User: The target is the putative prophage MuMc02 baseplate assembly protein W from Methylococcus capsulatus, possibly one domain of it.
Target sequence: MTSVIGTIASVNWQPRLGQPGDIVQDAADIDQAIRIILTTPKGSDPHRPEFGADILQYVDRPEIEATPYLIAEIADAILLWEPRIELISIRPSFGLAQVTLAITWRFRGVDSKSSGGDSQTRTTEVTL
Starting nanobody, numbered sequentially along the chain as shown: DVQLQESGGGLVQAGGSLRLSCAASGSVLSLAFMGWWRQAPGKEREFVARILISGSIRLADSVKGRFTISIDSAENTLALQMNRLKPEDTAVYYCFAYSDNSYWGQGTQVTVSS

This is the structural model for those sequences.
């Protein structure tokens, strides 16, 4: 594969976000997108009724019962609504009357290689 | 760790059917999510279908009415029944599972000739 292809599709697939070379800004945009996805109940946006995640129901439930269903809903929502990233891990942490989610991700590569892109994993924390 | 083994790919004429299988082994009792993605030459990997531990199913619009996803939880085997196949369904089909991490199979080739 030549450098021309690497130049054209070098960093990430973000027709909805900034330009190639804005990786710091793009990471901040991804961080915010994940927070919005996970804190928006489905049906709360009348223009996109399926947008968001139905995960608040699990905050008040016992950790051992809730964890696999919570993880499933989070993974589903992120994979559906944030296609520019690869989801690496989801780590819930149940505290007093709250759940903190550590979402580890990286930018999606074009050919399973980052030809000038960023392979660094990043973590977004969301408290519910 | 979870290991995924796909099977059932092959060559089929347009209008035909194939059934893909994905056997999951290892730490399978914690699987929250399983599904299928596909990748055609020169294209990005795209979503096909997934099933959550709750039983909730989602299919890509391009395969609705033609593909069916199911899971045998006793065998931890994910299946994709593909009917009325079209040449644009030609791709490598990857099994995906999520628990504590993302797991991908090695893929199985599906080729639909016209």
């Amino acid at each position: 594969m030549t450098s021309v292809i690497g130049t054209i599709a070098s960093v990430n697939w973000q027709p909805r976000l900034g330009q190639p070379g804005d990786i710091v800004q793009d990471a901040a945009d991804i961080d915010q997108a994940i927070r919005i996805i996970l804190t928006t109940p489905k049906g709360s946006d009348p223009h996109r009724p399926e947008f968001g995640a139905d995960i608040l129901q699990y905050v008040d439930r016992p950790e051992i019962e809730a964890t696999p269903y919570l993880i499933a809903e989070i993974a589903d929502a992120i994979l559906l609504w944030e296609p520019r990233i690869e989801l690496i891990s989801i780590r819930p942490s149940f505290g007093l009357a709250q759940v903190t989610l550590a979402i580890t991700w990286r930018f999606r590569g074009v050919d399973s290689k980052s030809s000038g892109g960023d392979s660094q994993t990043r973590t977004t924390e969301v408290t519910l | 760790d979870v290991q995924l083994q796909e099977s059932g790919g092959g060559l089929v004429q347009a209008g035909g059917s194939l059934r893909l299988s994905c056997a999951a082994s290892g730490s399978v009792l914690s699987l929250a999510f399983m599904g299928w993605w596909r990748q055609a030459p020169g294209k990005e990997r795209e979503f096909v279908a997934r099933i959550l531990i709750s039983g909730s199913i989602r299919l890509a619009d391009s395969v609705k009415g033609r593909f069916t996803i199911s899971i045998d939880s006793a065998e931890n085997t994910l299946a994709l029944q593909m009917n009325r196949l079209k040449p644009e369904d030609t791709a490598v089909y990857y099994c995906f599972a999520y628990s504590d991490n993302s797991y991908w199979g090695q893929g199985t080739q599906v080729t639909v000739s016209s």
Everything said here about structure and binding is a structure prediction model's reasonable guess, not a laboratory measurement. Trial 1 makes two changes, R58N in CDR2 and Y98K in CDR3. Would R58N/Y98K strengthen how the nanobody grips the target?

Reply: No, the grip is predicted to weaken by a large margin, and the starting design remains the running best. There, the binder's R58 forms a salt bridge with the target's D76 and lies against L80, though it also sits near the like-charged K42. Y98 nestles among the target's I71, A75, L87, S89 and I90, and its side chain hydrogen-bonds to the backbone of I90. With both changes, the model settles on no reliable pose, so there are no new contacts to read. A likely reason is that lysine brings a charge into mostly nonpolar surroundings, but N58 also gives up a charge that paired with D76, and the trial can't separate the two.

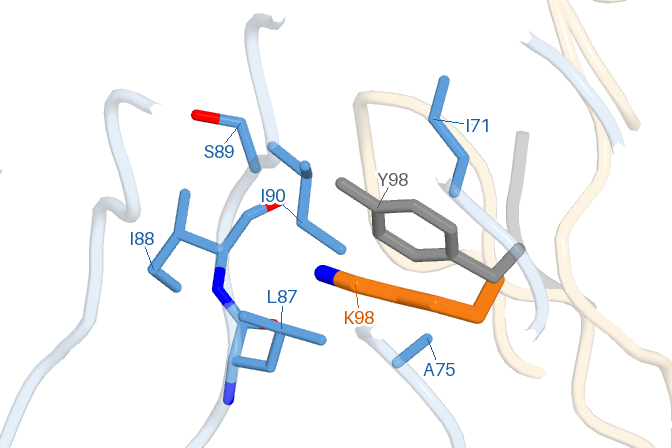
Close-up of Y98K, the variant laid onto the earlier design's pose, with the old side chain in gray, the new one in orange and the target's I71, A75, L87, I88, S89 and I90 in blue. Dashes in these pictures mark polar contacts in a single prediction; the discussion ignores those that don't recur across predictions.

User: Trial 2 changes one CDR3 residue of the starting design. What consequence does N101D have for the binding of the nanobody to the target?

Reply: Binding is predicted to become weaker, so the running best is unchanged. N101 sits at the edge of the interface, only marginally in contact with the target's I88, S89 and R91. The D101 variant has no dependable predicted pose. The contacts don't explain this: an acid near the target's R91 could just as easily have been expected to help.

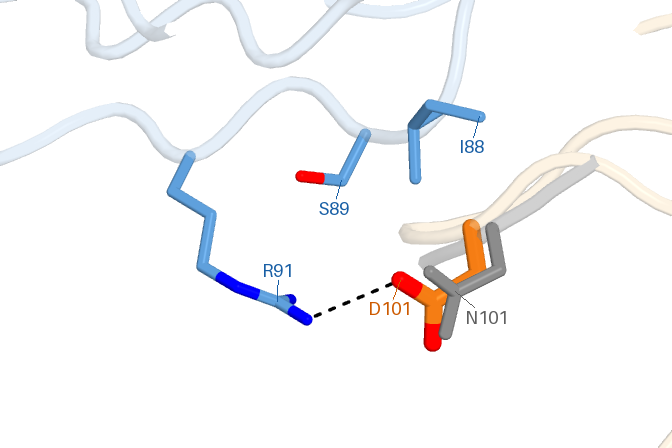
Close-up of N101D, with the target's I88, S89 and R91.

User: Trial 3 joins F33L in CDR1 with S99D in CDR3. Is the F33L/S99D variant expected to keep, gain or lose binding to the target?

Reply: It is likely to gain binding, by a clear step, and both changes are carried forward. F33 rests against the target's A75, D76 and L79. L33 keeps A75 and D76 but gives up L79. Residue 99 has only a fleeting contact with the target's I71, as serine or as aspartate. Nothing in these contacts accounts for the predicted gain, and since the changes arrive together, neither can claim it.

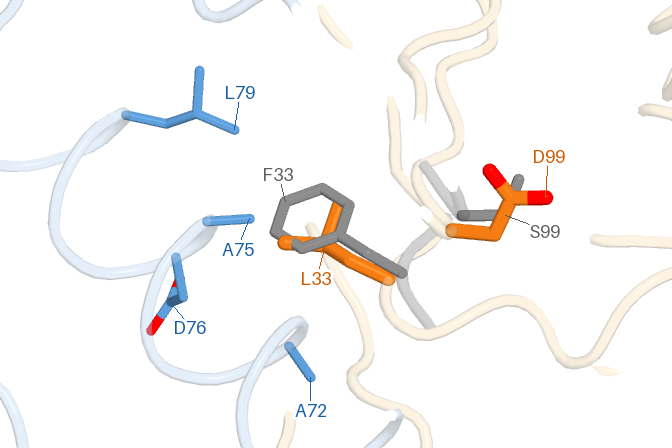
Close-up of F33L/S99D, with the target's A72, A75, D76 and L79.

User: Trial 4 alters the neighbouring CDR1 position on the new running best. Is binding to the target diminished in the A32P variant?

Reply: No, it is predicted to be enhanced, and by a large margin. A32P joins the running best. A32 touches the target's I71 and A72; P32 keeps both and reaches P68 as well. The binder's framework residue W37 loses its contact with the target's L79, evidently a price worth paying in the model. The probable reason is that proline's larger nonpolar side chain covers more of this nonpolar patch than alanine's methyl group can.

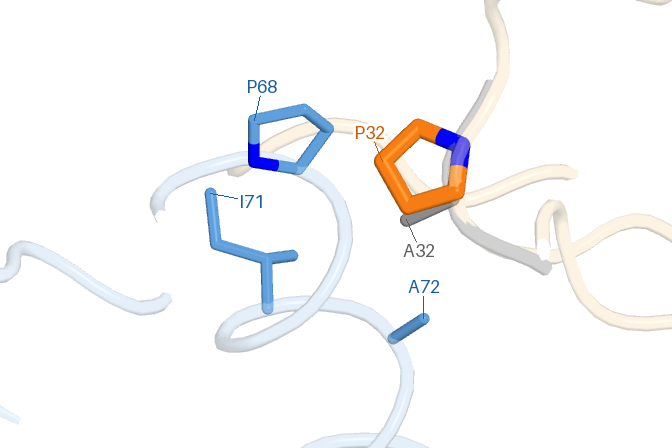
Close-up of A32P, with the target's P68, I71 and A72.

User: Trial 5 places two acids in CDR3. Does Y98D/S102D render the nanobody less effective at binding the target?

Reply: Yes, much less effective by prediction, and the running best stands. Y98 now lies against the target's I71, A75, L87, I88, S89 and I90, with side-chain hydrogen bonds to the backbones of S89 and I90. S102 uses its side chain to hydrogen-bond to the backbone of L87, and its own backbone pairs with that of I88. The double variant yields no trustworthy pose. Aspartate's charge is probably a poor match for the nonpolar surroundings of residue 98, but S102D may share the blame.

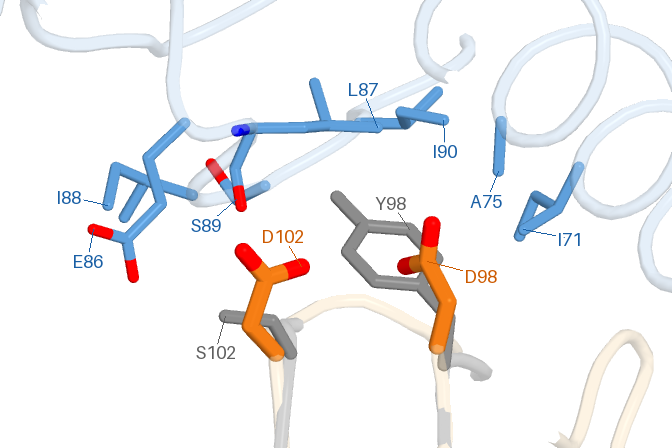
Close-up of Y98D/S102D, the variant laid onto the earlier design's pose, with the target's I71, A75, E86, L87, I88, S89 and I90.

User: Trial 6 returns to position 98 and removes only the tyrosine's hydroxyl group. Determine whether binding rises after Y98F.

Reply: Yes, it is predicted to rise clearly, and Y98F is carried forward. F98 keeps all six of the tyrosine's neighbours on the target: I71, A75, L87, I88, S89 and I90. It loses the hydrogen bonds to the backbones of S89 and I90. Elsewhere, the binder's W37 regains the target's L79, while R58 loses L80. The likely lesson is that a fully nonpolar ring suits this largely nonpolar site, even at the cost of two hydrogen bonds.

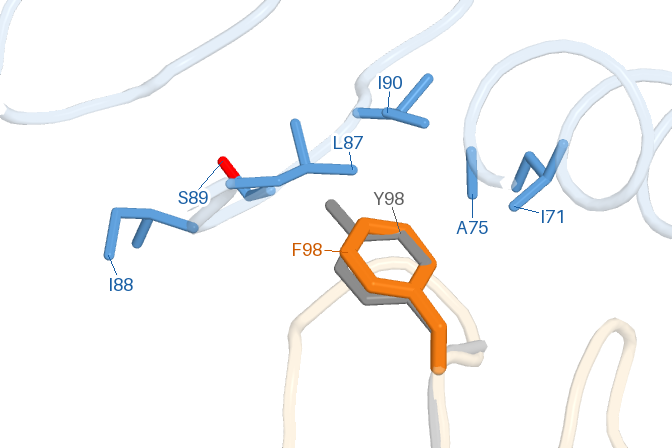
Close-up of Y98F, with the target's I71, A75, L87, I88, S89 and I90.

User: Trial 7 introduces two positive charges, one in CDR2 and one in CDR3. Would L52R/S102K strengthen the nanobody's hold on the target?

Reply: No, the hold is predicted to weaken, and the running best stays put. On paper the pair gains contacts. L52 touches the target's A72 and D76; R52 keeps both and adds salt bridges with E73 and D76. K102 keeps the hydrogen bonds of S102 to L87 and I88 and adds a salt bridge with E86. But R52 comes near the target's K42, and K102 near its R108, so repulsion between like charges may offset the gains. The binder's L33 also loses D76, and W37 loses L79. Which change does more harm is unknown.

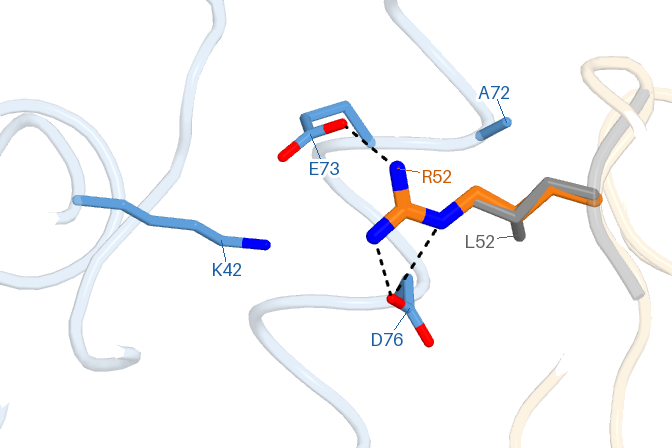
Close-up of L52R, with the target's K42, A72, E73 and D76.

User: Trial 8 makes a milder change at the same CDR2 position. What does L52I do to the binding of the nanobody to the target?

Reply: Nothing much: binding is predicted to be about unchanged, so the running best keeps L52. I52 still touches the target's A72 but no longer D76. The two side chains are equally nonpolar and the same size, differing only in where they branch, which probably explains why the swap matters so little.

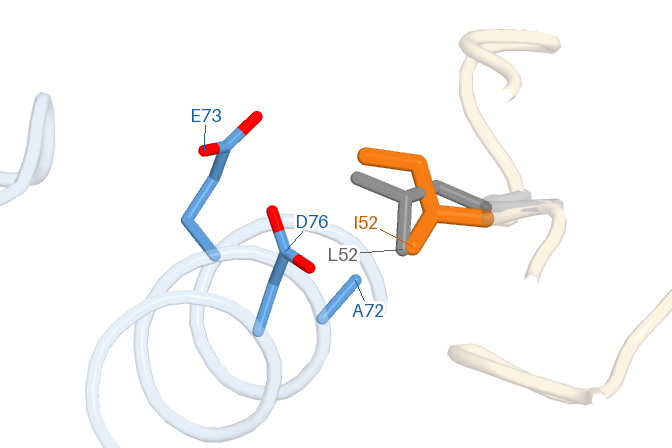
Close-up of L52I, with the target's A72, E73 and D76.

User: Trial 9 pairs P32M in CDR1 with S54G in CDR2. Is the P32M/S54G variant expected to keep, gain or lose binding to the target?

Reply: It is likely to lose binding, and heavily. The running best holds. P32 covers the target's P68, I71 and A72, while S54 rests against Y69. Once both are replaced, the model offers no pose firm enough to interpret. Glycine has no side chain with which to touch Y69, which may contribute. Methionine is nonpolar like proline, so polarity alone doesn't explain the loss, and the two effects can't be separated.

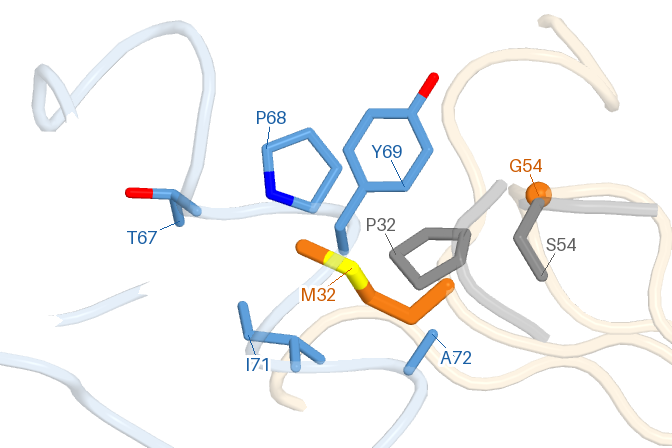
Close-up of P32M/S54G, the variant laid onto the earlier design's pose, with the target's T67, P68, Y69, I71 and A72.

User: Trial 10 puts a proline in CDR2. Is binding to the target diminished in the I53P variant?

Reply: Yes, it is predicted to be greatly diminished, and I53 stays in the running best. I53 lies against the target's P68 and Y69. P53 loses both and touches A72 instead. The disturbance spreads: the binder's P32 lets go of I71, and S54 lets go of Y69. This is a single change, so the loss belongs to it. Proline is smaller than isoleucine and restricts the backbone, and either property could be behind the lost contacts.

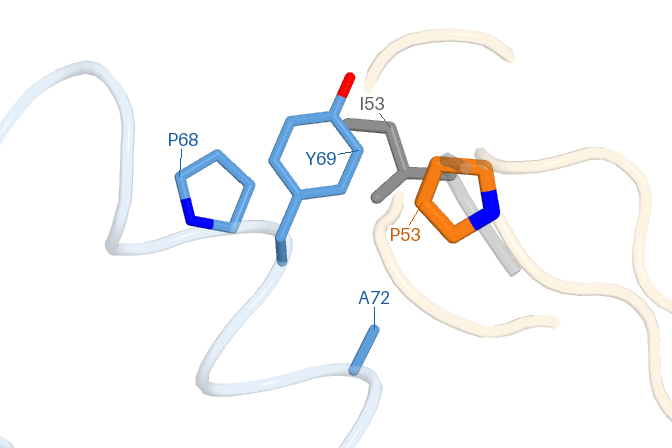
Close-up of I53P, with the target's P68, Y69 and A72.

User: Trial 11 tries N101D again, now on the current running best and alongside D100T. Does D100T/N101D render the nanobody less effective at binding the target?

Reply: No, it is predicted to be about equally effective, and the running best doesn't change. Residue 100 pairs backbone to backbone with the target's I90, and T100 keeps that bond, as might be expected when the side chain isn't involved. N101 has only slight contact with I88 and S89, whereas D101 forms a salt bridge with the target's R91. That added bridge brings no visible net gain. N101D looked harmful alone in the starting design, so its effect may depend on the rest of the binder or on its partner change.

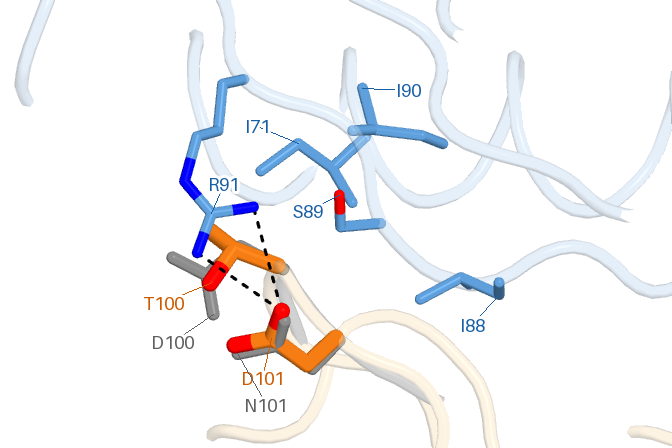
Close-up of D100T/N101D, with the target's I71, I88, S89, I90 and R91.

User: Trial 12 replaces the aromatic ring at position 98 with a smaller nonpolar side chain. Determine whether binding rises after F98L.

Reply: No, it is predicted to stay roughly flat, and F98 is retained. L98 still meets the target's A75, L87 and I90 but gives up I71, I88 and S89. Since binding holds up in the model, nonpolar character probably matters more here than an aromatic ring.

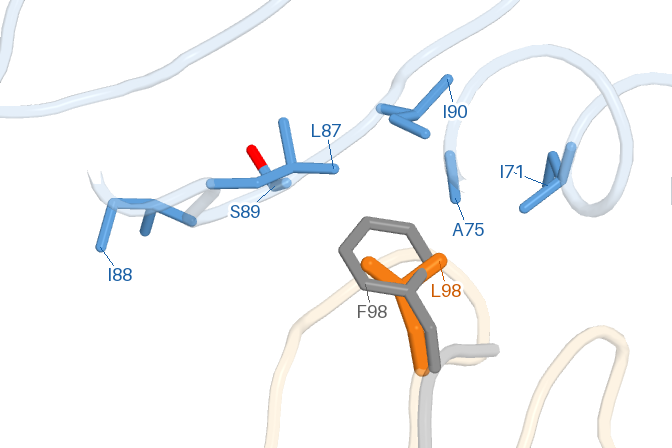
Close-up of F98L, with the target's I71, A75, L87, I88, S89 and I90.

User: Trial 13 goes the other way, to a larger ring. Would F98W strengthen how the nanobody grips the target?

Reply: No, the grip is expected to weaken, so F98 remains in the running best. W98 keeps the target's A75, L87, I88, S89 and I90 and loses only I71. The wider changes are more telling: the binder's S102 loses its hydrogen bonds to L87 and I88, and W37 loses L79. Tryptophan is probably too bulky to fit here without disturbing its neighbours.

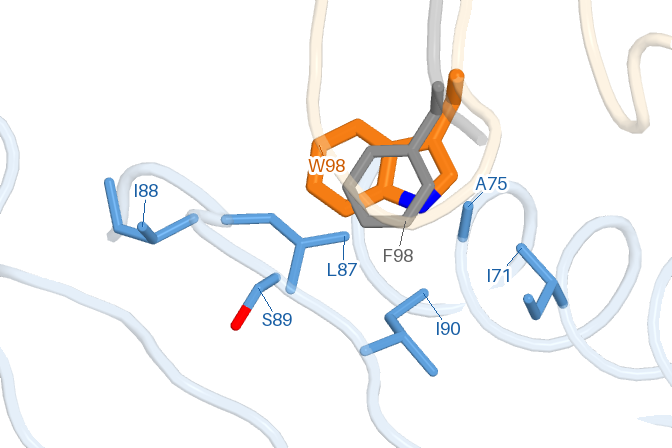
Close-up of F98W, with the target's I71, A75, L87, I88, S89 and I90.

User: Trial 14 swaps a charged CDR3 residue for a nonpolar one. What consequence does D99L have for the binding of the nanobody to the target?

Reply: Almost none is predicted, and the running best keeps D99. Both D99 and L99 have just a glancing contact with the target's I71. With so little contact, even a large change in polarity probably has little to act on.

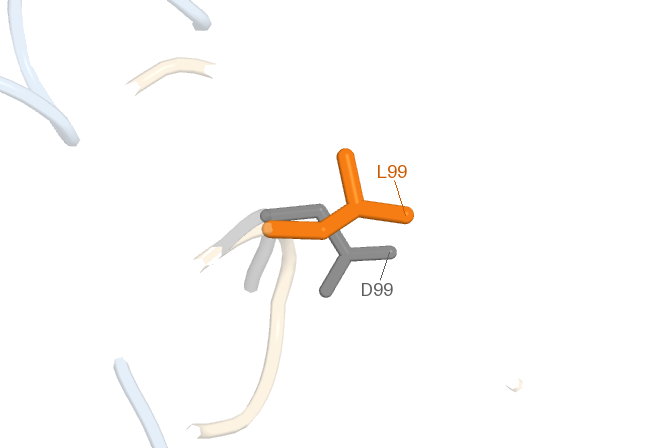
Close-up of D99L, with no target residue close enough to be drawn.

User: Trial 15 enlarges a CDR2 side chain. Is the S54L variant expected to keep, gain or lose binding to the target?

Reply: It is likely to keep it at about the same level, so S54 stays. L54 touches the target's Y69, just as S54 does. Nearby, the binder's L52 loses A72 and I53 loses P68. The extra nonpolar bulk therefore earns no new partner, and the small losses around it don't register as weaker predicted binding.

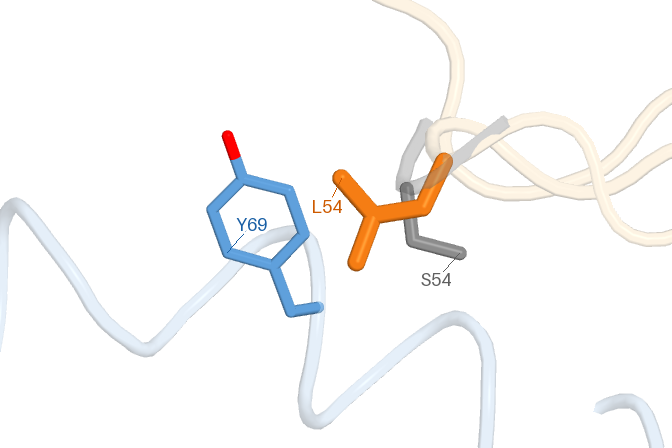
Close-up of S54L, with the target's Y69.

User: Trial 16 trims an aromatic residue in CDR3. Is binding to the target diminished in the F96V variant?

Reply: No, it is predicted to be essentially undiminished, though not improved, and F96 stays. F96 rests against the target's L79. V96, with its shorter side chain, makes no lasting contact with the target. That one contact is apparently worth little to the modelled binding.

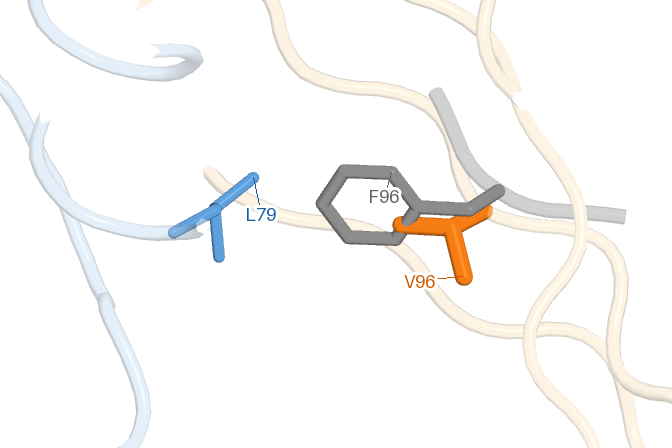
Close-up of F96V, with the target's L79.

User: Trial 17 combines P32R in CDR1 with R58W in CDR2. Does P32R/R58W render the nanobody less effective at binding the target?

Reply: Yes, far less effective by prediction, and the running best is kept. P32 covers the target's P68, I71 and A72, while R58 by this stage merely sits near the like-charged K42. In the variant, neither R32 nor W58 holds a stable contact, and the whole binder shifts on the target. L52 loses A72, and F98 loses I88. Arginine's charge is probably unwelcome at P32's nonpolar patch, but the trial can't clear R58W.

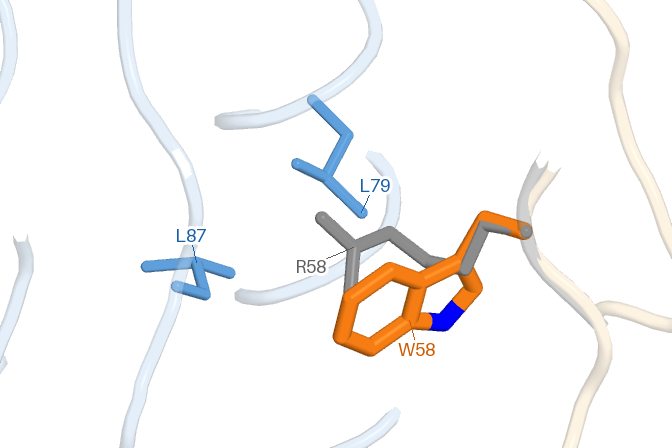
Close-up of R58W, the old binder laid onto the new pose, with the target's L79 and L87.

User: Which design is the overall best, and how does it compare with the start?

Reply: It is the design reached at trial 6, which carries A32P, F33L, Y98F and S99D. It is predicted to bind far better than the starting nanobody, and its modelled interface is a confident one.
Final sequence: DVQLQESGGGLVQAGGSLRLSCAASGSVLSLPLMGWWRQAPGKEREFVARILISGSIRLADSVKGRFTISIDSAENTLALQMNRLKPEDTAVYYCFAFDDNSYWGQGTQVTVSS

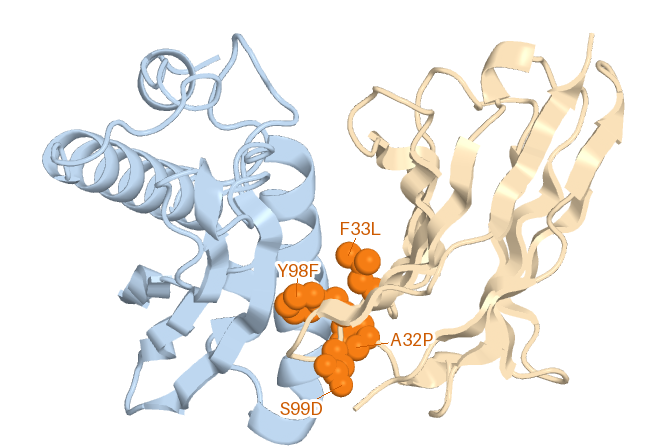
The whole final complex, with the target in pale blue, the binder in pale orange and the side chains that differ from the start shown as orange spheres.

User: What, then, does this target want from a binder?

Reply: The predictions favor a nonpolar core with a few well-placed polar contacts. Position 98 is central, facing the target's I71, A75, L87, I88, S89 and I90. Phenylalanine beats tyrosine there, leucine does about as well, and tryptophan does worse. Lysine and aspartate appear only in pairs that fail badly.

At position 32, proline is favored over alanine against P68, I71 and A72; methionine and arginine occur only in losing pairs. Position 53 favors isoleucine against P68 and Y69, and proline is best avoided. Position 52 accepts leucine or isoleucine, while arginine is doubtful, having been tried only beside S102K. L33 sits well against A75, D76 and L79, but its gain came jointly with S99D.

Among the polar contacts, S102 hydrogen-bonds to L87 and I88, and both charged replacements sit in losing pairs. R50 forms a salt bridge with D76, though no trial tests it. New salt bridges elsewhere brought no predicted gain, so charge is no substitute for nonpolar fit.

Positions 54, 96 and 99 look more forgiving: S54L, F96V and D99L each change little, though glycine at 54 appears in a failed pair. Position 58 remains unresolved, because both of its replacements were tried only alongside other changes.